User: How can a binder cover a site where aromatic side chains sit among acids and lysines? The target is a DUF1488 family protein from Vibrio, possibly one domain of it, and the design is a 92-residue minibinder.

Target: MEVDAWDFSESEFWYKQNLDALMFDAEYDGDRYTFAIPVGVINDHFGTDDSKEDAFDNYQENIGDFQDMAARFASDVESDDETPHYFIGSDDFSDYF

Starting binder: HILTLDEAFRAKVQLFGGGLRSPRGRELLRKIYASPPELREELRAATRQLLARRAQIAAAAGAGDDARDRRGEEEEDEDGKVLWRLEQRVRQ

The predicted pose of the binder on its target:
Amino acid sequence: MEVDAWDFSESEFWYKQNLDALMFDAEYDGDRYTFAIPVGVINDHFGTDDSKEDAFDNYQENIGDFQDMAARFASDVESDDETPHYFIGSDDFSDYF
Amino acid sequence: HILTLDEAFRAKVQLFGGGLRSPRGRELLRKIYASPPELREELRAATRQLLARRAQIAAAAGAGDDARDRRGEEEEDEDGKVLWRLEQRVRQ
């Protein structure tokens, strides 16, 4: 996938409880893809308390960096067929953020 | 007693608000009940829809119906987007 071809202009984000993850989406080549990042991964990186609220604040304050990470990660990793199409774990976050 | 704590709003505060006893949870609840009645009804309905979706997914997984489970997960994502959007309006 081409990094510059990702479209985040209509991106939304939400919480998925069964993954304890922040979810967001983007469009590539007319298809929508979802990304999941565990709340704990986000909060560990930013050094904030382990809460959903802090993770979502960290995301919103740095949304461009998260979108850039997502596009670069998706260029290297094959998506799953089902949501979440991309799962960004602790090592991946460290490698791409 | 002007307000009765709705089960949907209790669940909403527990999902994102840190619980009913946390400062963040109490502030979210205060903002919910300070919102226009129409916005509160939208938030209640969206919360109930998400909970119903989770119950649907659990039932499909127990029955081994992978196609319905897959559709349910995609629909849950859409329900989550709606719920979060409404929450941002409530917090404003």
């Amino acid at each position: 996938m081409e990094v510059d071809a990702w479209d985040f202009s209509e991106s939304e984000f939400w919480y998925k409880q069964n993954l304890d993850a922040l979810m967001f989406d983007a469009e590539y080549d007319g298809d929508r893809y979802t990304f999941a990042i565990p709340v704990g991964v986000i909060n560990d990186h930013f050094g904030t308390d382990d809460s959903k609220e802090d993770a979502f604040d960290n995301y919103q304050e740095n949304i461009g960096d998260f979108q850039d990470m997502a596009a670069r990660f998706a260029s290297d990793v094959e998506s799953d067929d089902e949501t979440p199409h991309y799962f960004i774990g602790s090592d991946d976050f460290s490698d791409y953020f | 007693h002007i307000l009765t704590l709705d089960e949907a709003f209790r669940a909403k505060v527990q999902l994102f608000g840190g619980g009913l006893r946390s400062p963040r949870g109490r502030e979210l609840l205060r903002k919910i009940y300070a919102s226009p009645p129409e916005l509160r009804e939208e938030l209640r309905a969206a919360t109930r829809q998400l909970l119903a979706r989770r119950a649907q997914i659990a039932a499909a997984a127990g029955a081994g119906d992978d196609a319905r489970d897959r559709r349910g997960e995609e629909e849950e994502d859409e329900d989550g987007k709606v719920l979060w959007r409404l929450e941002q309006r409530v917090r404003q």

Model: Covering aromatic rings is generally favorable, but taking water away from nearby charges is costly unless they find partners. All structures here are computed, and every effect on binding is a prediction model's judgment of the interface, not a measurement. Each candidate is compared with the parent, the best design so far.

User: What does G80E do in the binder's fourth helix?

Model: Predicted binding is improved, and this candidate becomes the parent. Glycine only grazes target W14, whereas glutamate lies against target K16 and forms a salt bridge with it. Other contacts shift too: binder E73 loses its bridge to that lysine, and binder K81 gains one to target E12.

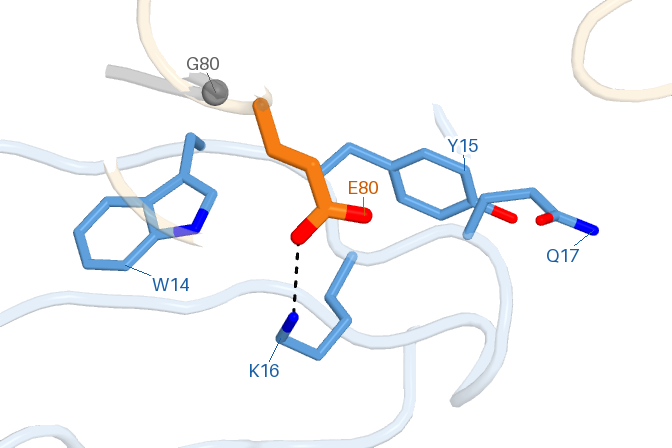
G80E, with the old residue gray, the new one orange, and target W14, Y15, K16 and Q17 blue. In every panel, a dashed line is a polar contact in that particular model; only those that persist from model to model count as bonds in the text.

User: And E74Q, on the same helix?

Model: Predicted binding is essentially unchanged, so the parent stays. Acid and amide alike only brush target T83, suggesting that this charge contributes little.

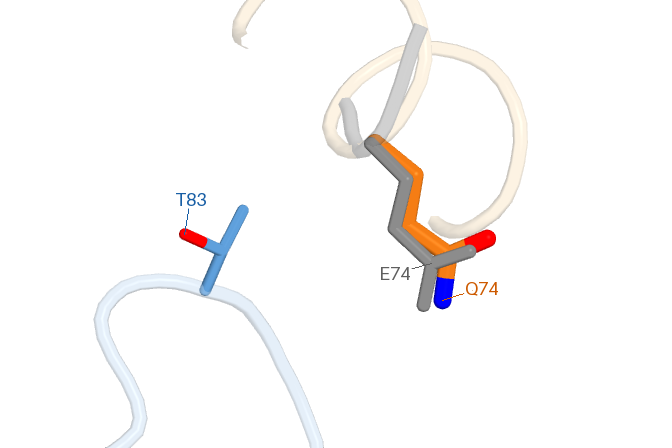
E74Q beside target T83.

User: What about W84I?

Model: It is far less likely to bind, by the model. The parent's tryptophan, on helix 4, rests against target W14, Y15 and F56. With isoleucine, the binder cannot be placed reliably, probably because the smaller side chain cannot span that aromatic patch.

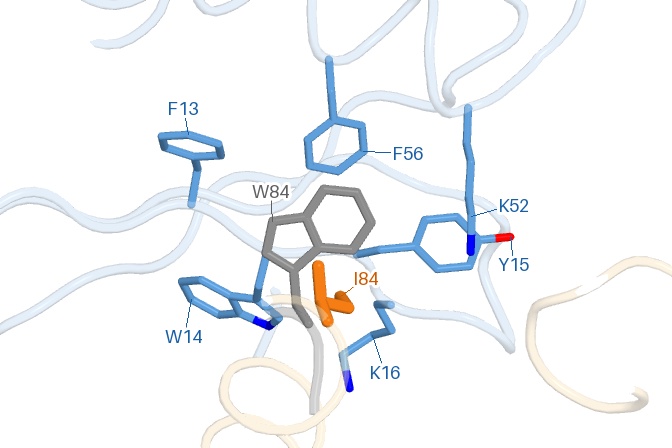
W84I laid onto the parent's pose, with target F13, W14, Y15 and F56 among the neighbors.

User: How does E80L compare?

Model: Predicted affinity is about level, and glutamate stays. Leucine gives up the salt bridge but lies against both target W14 and K16, so nonpolar contact may compensate for the lost charge pair.

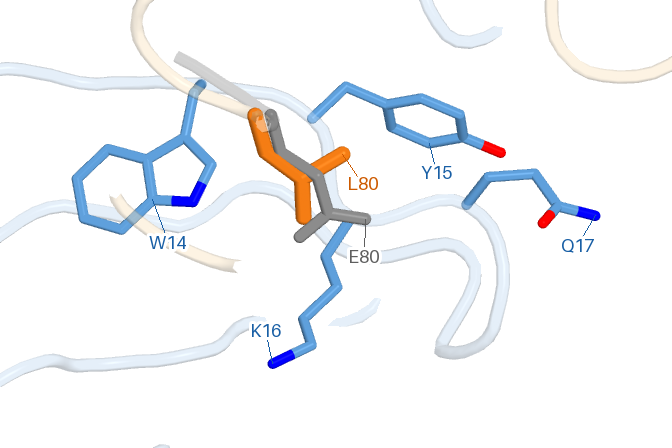
E80L near target W14, Y15, K16 and Q17.

User: What happens with T47F in helix 3?

Model: This is a poorer predicted binder. Neither residue keeps in contact with the target, so the contacts do not explain the drop.

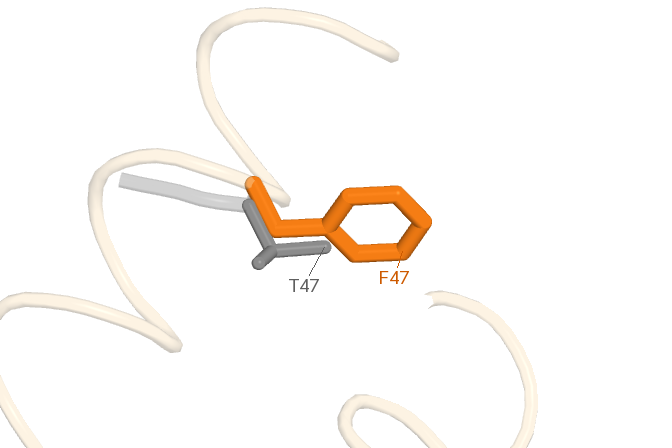
T47F, with no target residue near enough to draw.

User: Back on helix 4, what does D77L do?

Model: Predicted binding is sharply reduced. Aspartate sits against target W14 and T83, hydrogen bonds to that threonine and pairs with target K16. Leucine can make neither polar interaction, which may be why the model finds no dependable arrangement for this candidate.

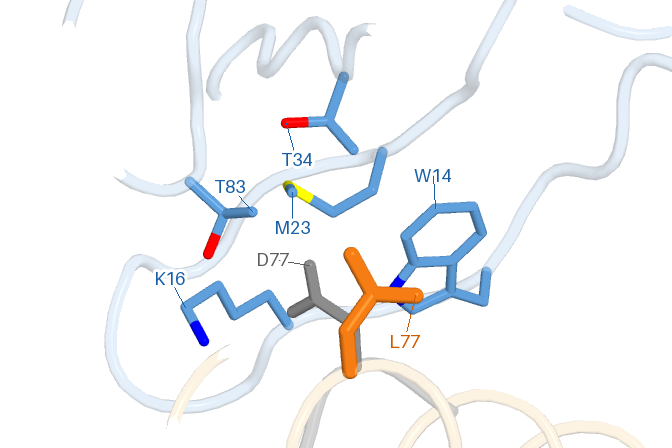
D77L among target W14, K16, M23, T34 and T83.

User: And E80R?

Model: Predicted affinity is much lower, and the binder's placement becomes uncertain. The glutamate that pairs with target K16 gives way to a long, positive side chain. Since neutral leucine is tolerated, repulsion or crowding is a likelier cause than the missing salt bridge alone.

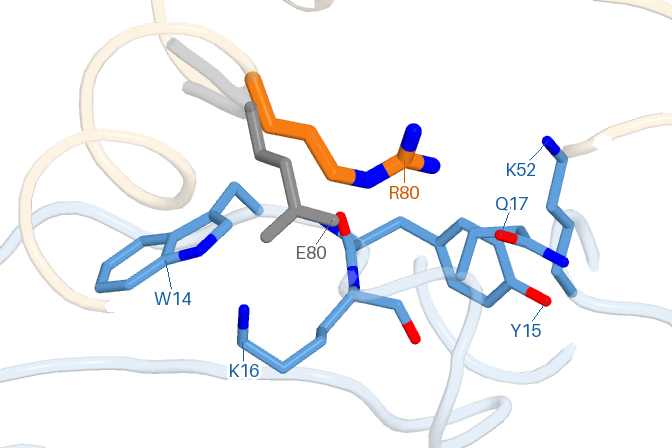
E80R laid onto the parent's pose, near target W14, Y15, K16, Q17 and K52.

User: How does F16I fare in helix 1?

Model: By the model, it is less likely to bind. Phenylalanine contacts target Y15 and Q17, with a backbone hydrogen bond to target K52. Isoleucine holds none of these steadily, perhaps because it lacks the ring's reach.

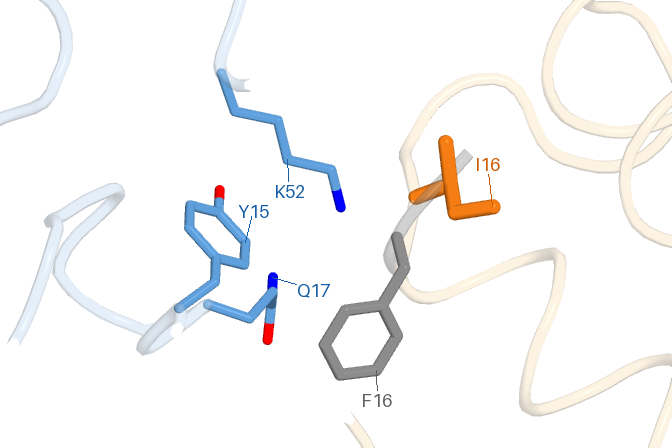
F16I with target Y15, Q17 and K52.

User: What about K81R in helix 4?

Model: Predicted binding is reduced. Both residues lie against target E12 and W14 and form salt bridges with target E12 and D25. The candidate even adds hydrogen bonds elsewhere, so the contacts leave the loss unexplained.

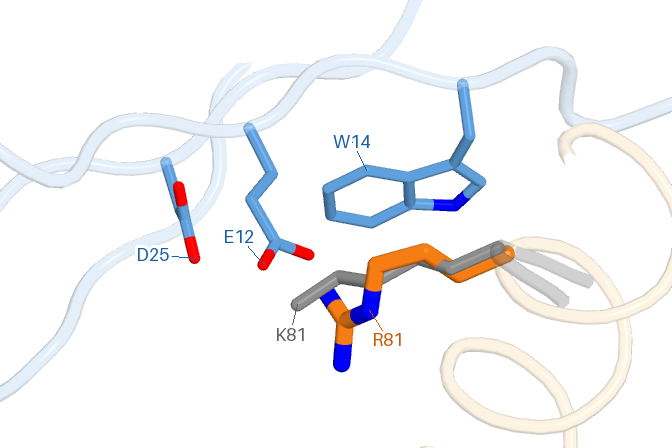
K81R with target E12, W14 and D25.

User: What does the charge reversal E74R do?

Model: It leaves predicted affinity about the same and is not kept. Arginine, like glutamate, scarcely reaches target T83, consistent with a peripheral position.

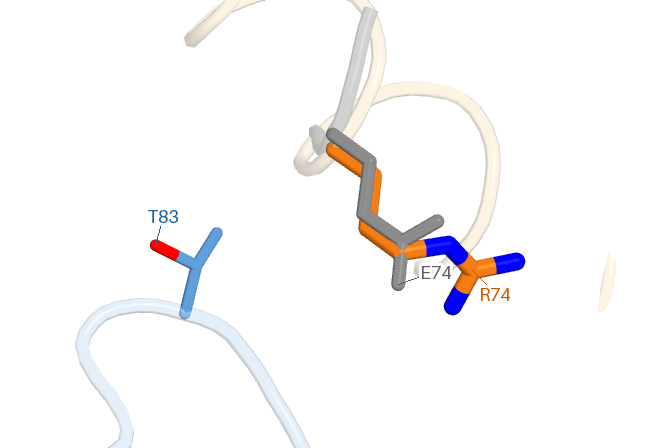
E74R next to target T83.

User: And D69R, also on helix 4?

Model: This candidate is a better predicted binder and becomes the parent. Aspartate has no lasting target contact, while arginine forms a salt bridge with target E82. Its length and positive charge plausibly suit that acidic loop.

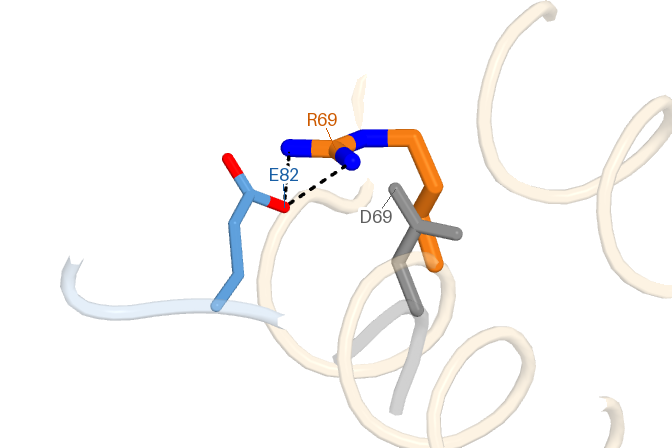
D69R with target E82.

User: What comes of K12Y in helix 1?

Model: Predicted affinity is higher, and the change is carried forward. Neither residue touches the target steadily, so there is no direct explanation. Elsewhere, binder W84 gains contact with target F13 and binder E87 approaches the like-charged target E53, which may reflect a small shift in seating.

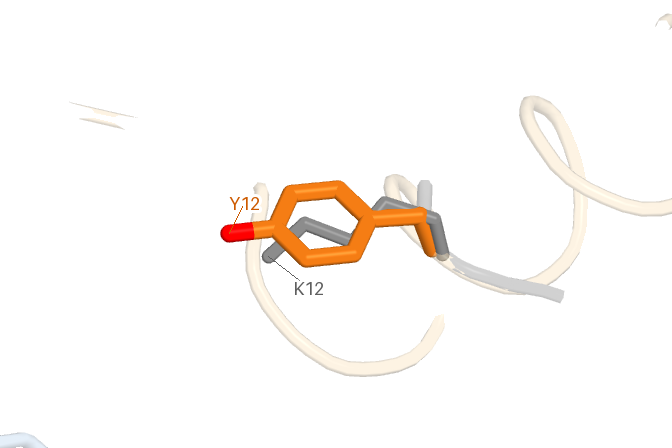
K12Y, with no target residue close enough to show.

User: How about L50W in helix 3?

Model: The model rates it more likely to bind, making it the new parent. Tryptophan reaches target Q17, where leucine has no stable contact. That glutamine also gains a backbone hydrogen bond with binder L15 and loses its hydrogen bond to binder R54. Better coverage by the large ring may account for the gain.

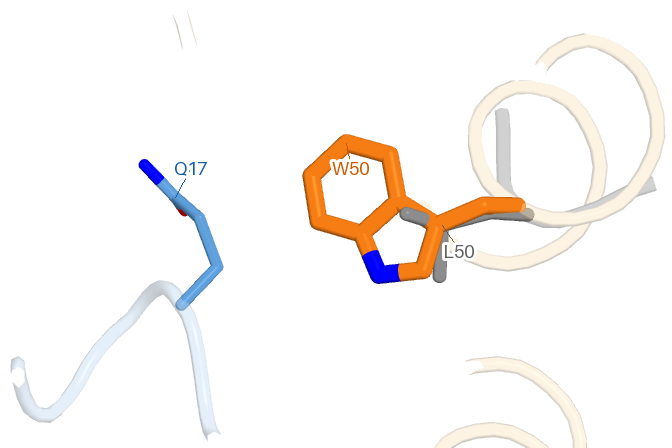
L50W beside target Q17.

User: What does R54K do on that helix?

Model: Predicted binding is about unchanged, so arginine stays. In this parent it only skims target N18, and lysine does likewise.

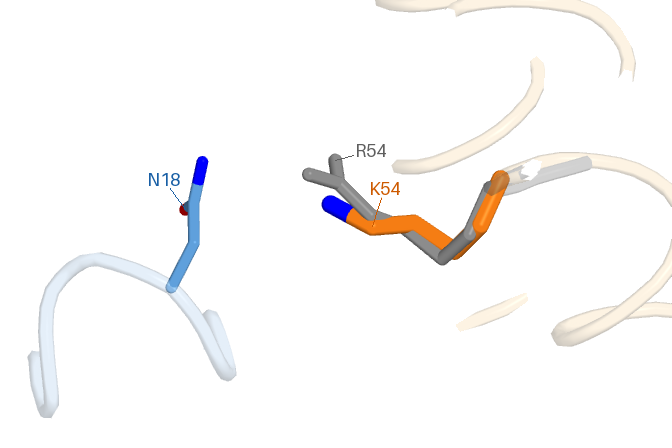
R54K near target N18.

User: And Y12S?

Model: It is a much poorer predicted binder. Tyrosine has just a glancing contact with target K52 in this parent, and serine has no steady one. However, binder F16 loses its contact with target Q17, and binder R91 no longer rests on target E53. The ring may support the interface indirectly.

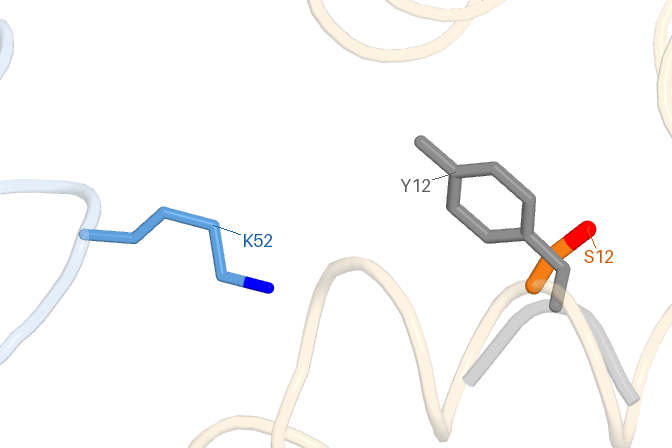
Y12S near target K52.

User: What happens with K81L?

Model: Predicted affinity is far lower. Leucine still lies against target E12 and W14, but the salt bridges to target E12 and D25 disappear, and binder W84 loses contact with target Y15. Nonpolar contact alone appears insufficient here.

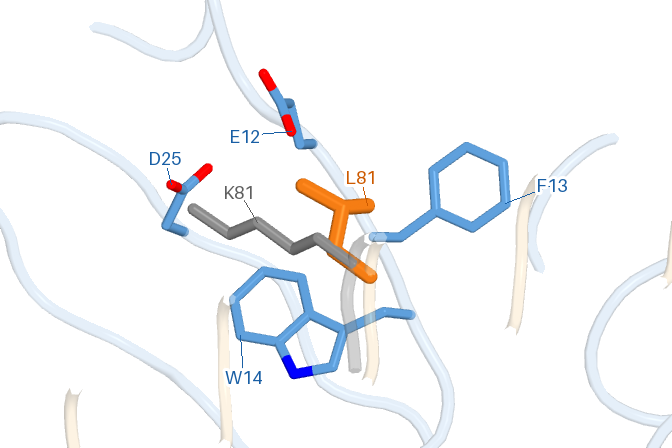
K81L with target E12, F13, W14 and D25.

User: How does R24E fare in helix 2?

Model: It is about as likely to bind, by the model, and the parent stays. Arginine touches target S51 and pairs with target E53, while glutamate keeps neither contact. That salt bridge seems dispensable.

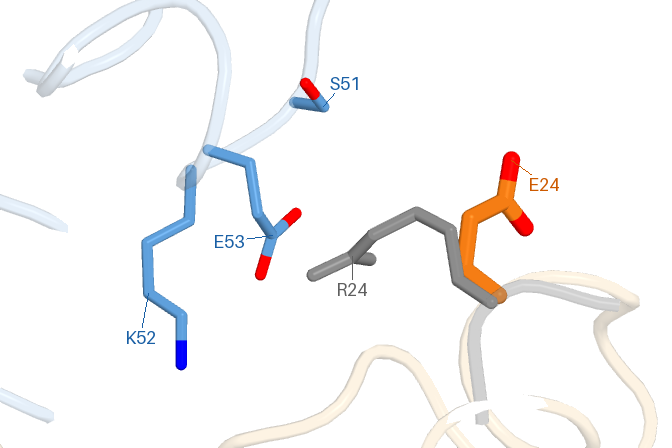
R24E near target S51, K52 and E53.

User: What about K81Y?

Model: Predicted binding is greatly reduced, with no trustworthy placement of the binder. Tyrosine cannot replace lysine's salt bridges to target E12 and D25. Taken with leucine and arginine, this suggests that the position needs both a positive charge and lysine's slim shape.

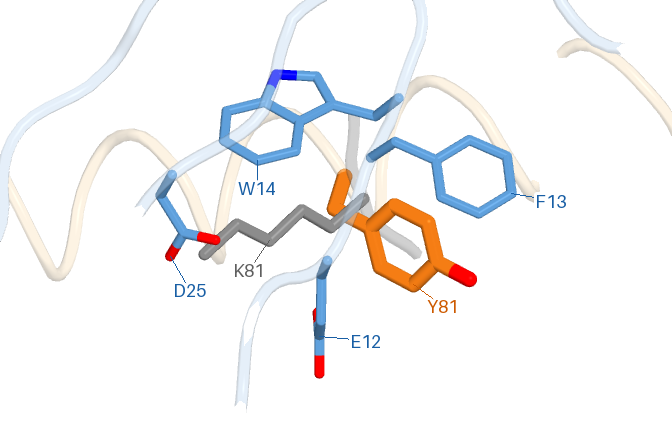
K81Y with target E12, F13, W14 and D25.

User: Which candidate ranks best overall?

Model: The one carrying K12Y+L50W+D69R+G80E. It is a far better predicted binder than the start, and its interface is modelled with confidence.

Final binder: HILTLDEAFRAYVQLFGGGLRSPRGRELLRKIYASPPELREELRAATRQWLARRAQIAAAAGAGDDARRRRGEEEEDEDEKVLWRLEQRVRQ

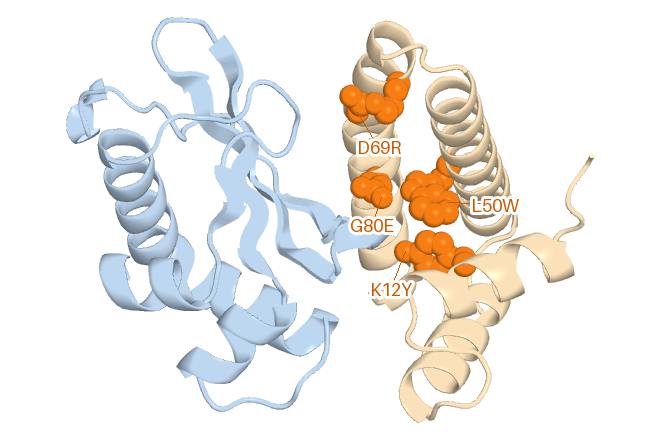
The final complex, with the target pale blue, the binder pale orange, and side chains that differ from the start as orange spheres.

User: So what does this target want from a binder?

Model: The predictions favor an interface built mainly on helix 4. Binder W84 supplies a broad ring for target F13, W14, Y15 and F56. Binder D77 offers a short acid to target K16 and T83, and binder K81 lies against target W14 while pairing with target E12 and D25. Binder position 80 takes glutamate or leucine beside target K16.

Around that core, they favor binder R69 opposite target E82, binder F16 and W50 as rings near target Q17, and binder Y12, whose role seems indirect. Binder positions 24, 54 and 74 tolerate the changes tried.

In the binder, the predictions argue against isoleucine at 16 or 84, leucine at 77, arginine at 80, serine at 12 and phenylalanine at 47. They also disfavor every replacement tried for K81, even arginine, which keeps its charge.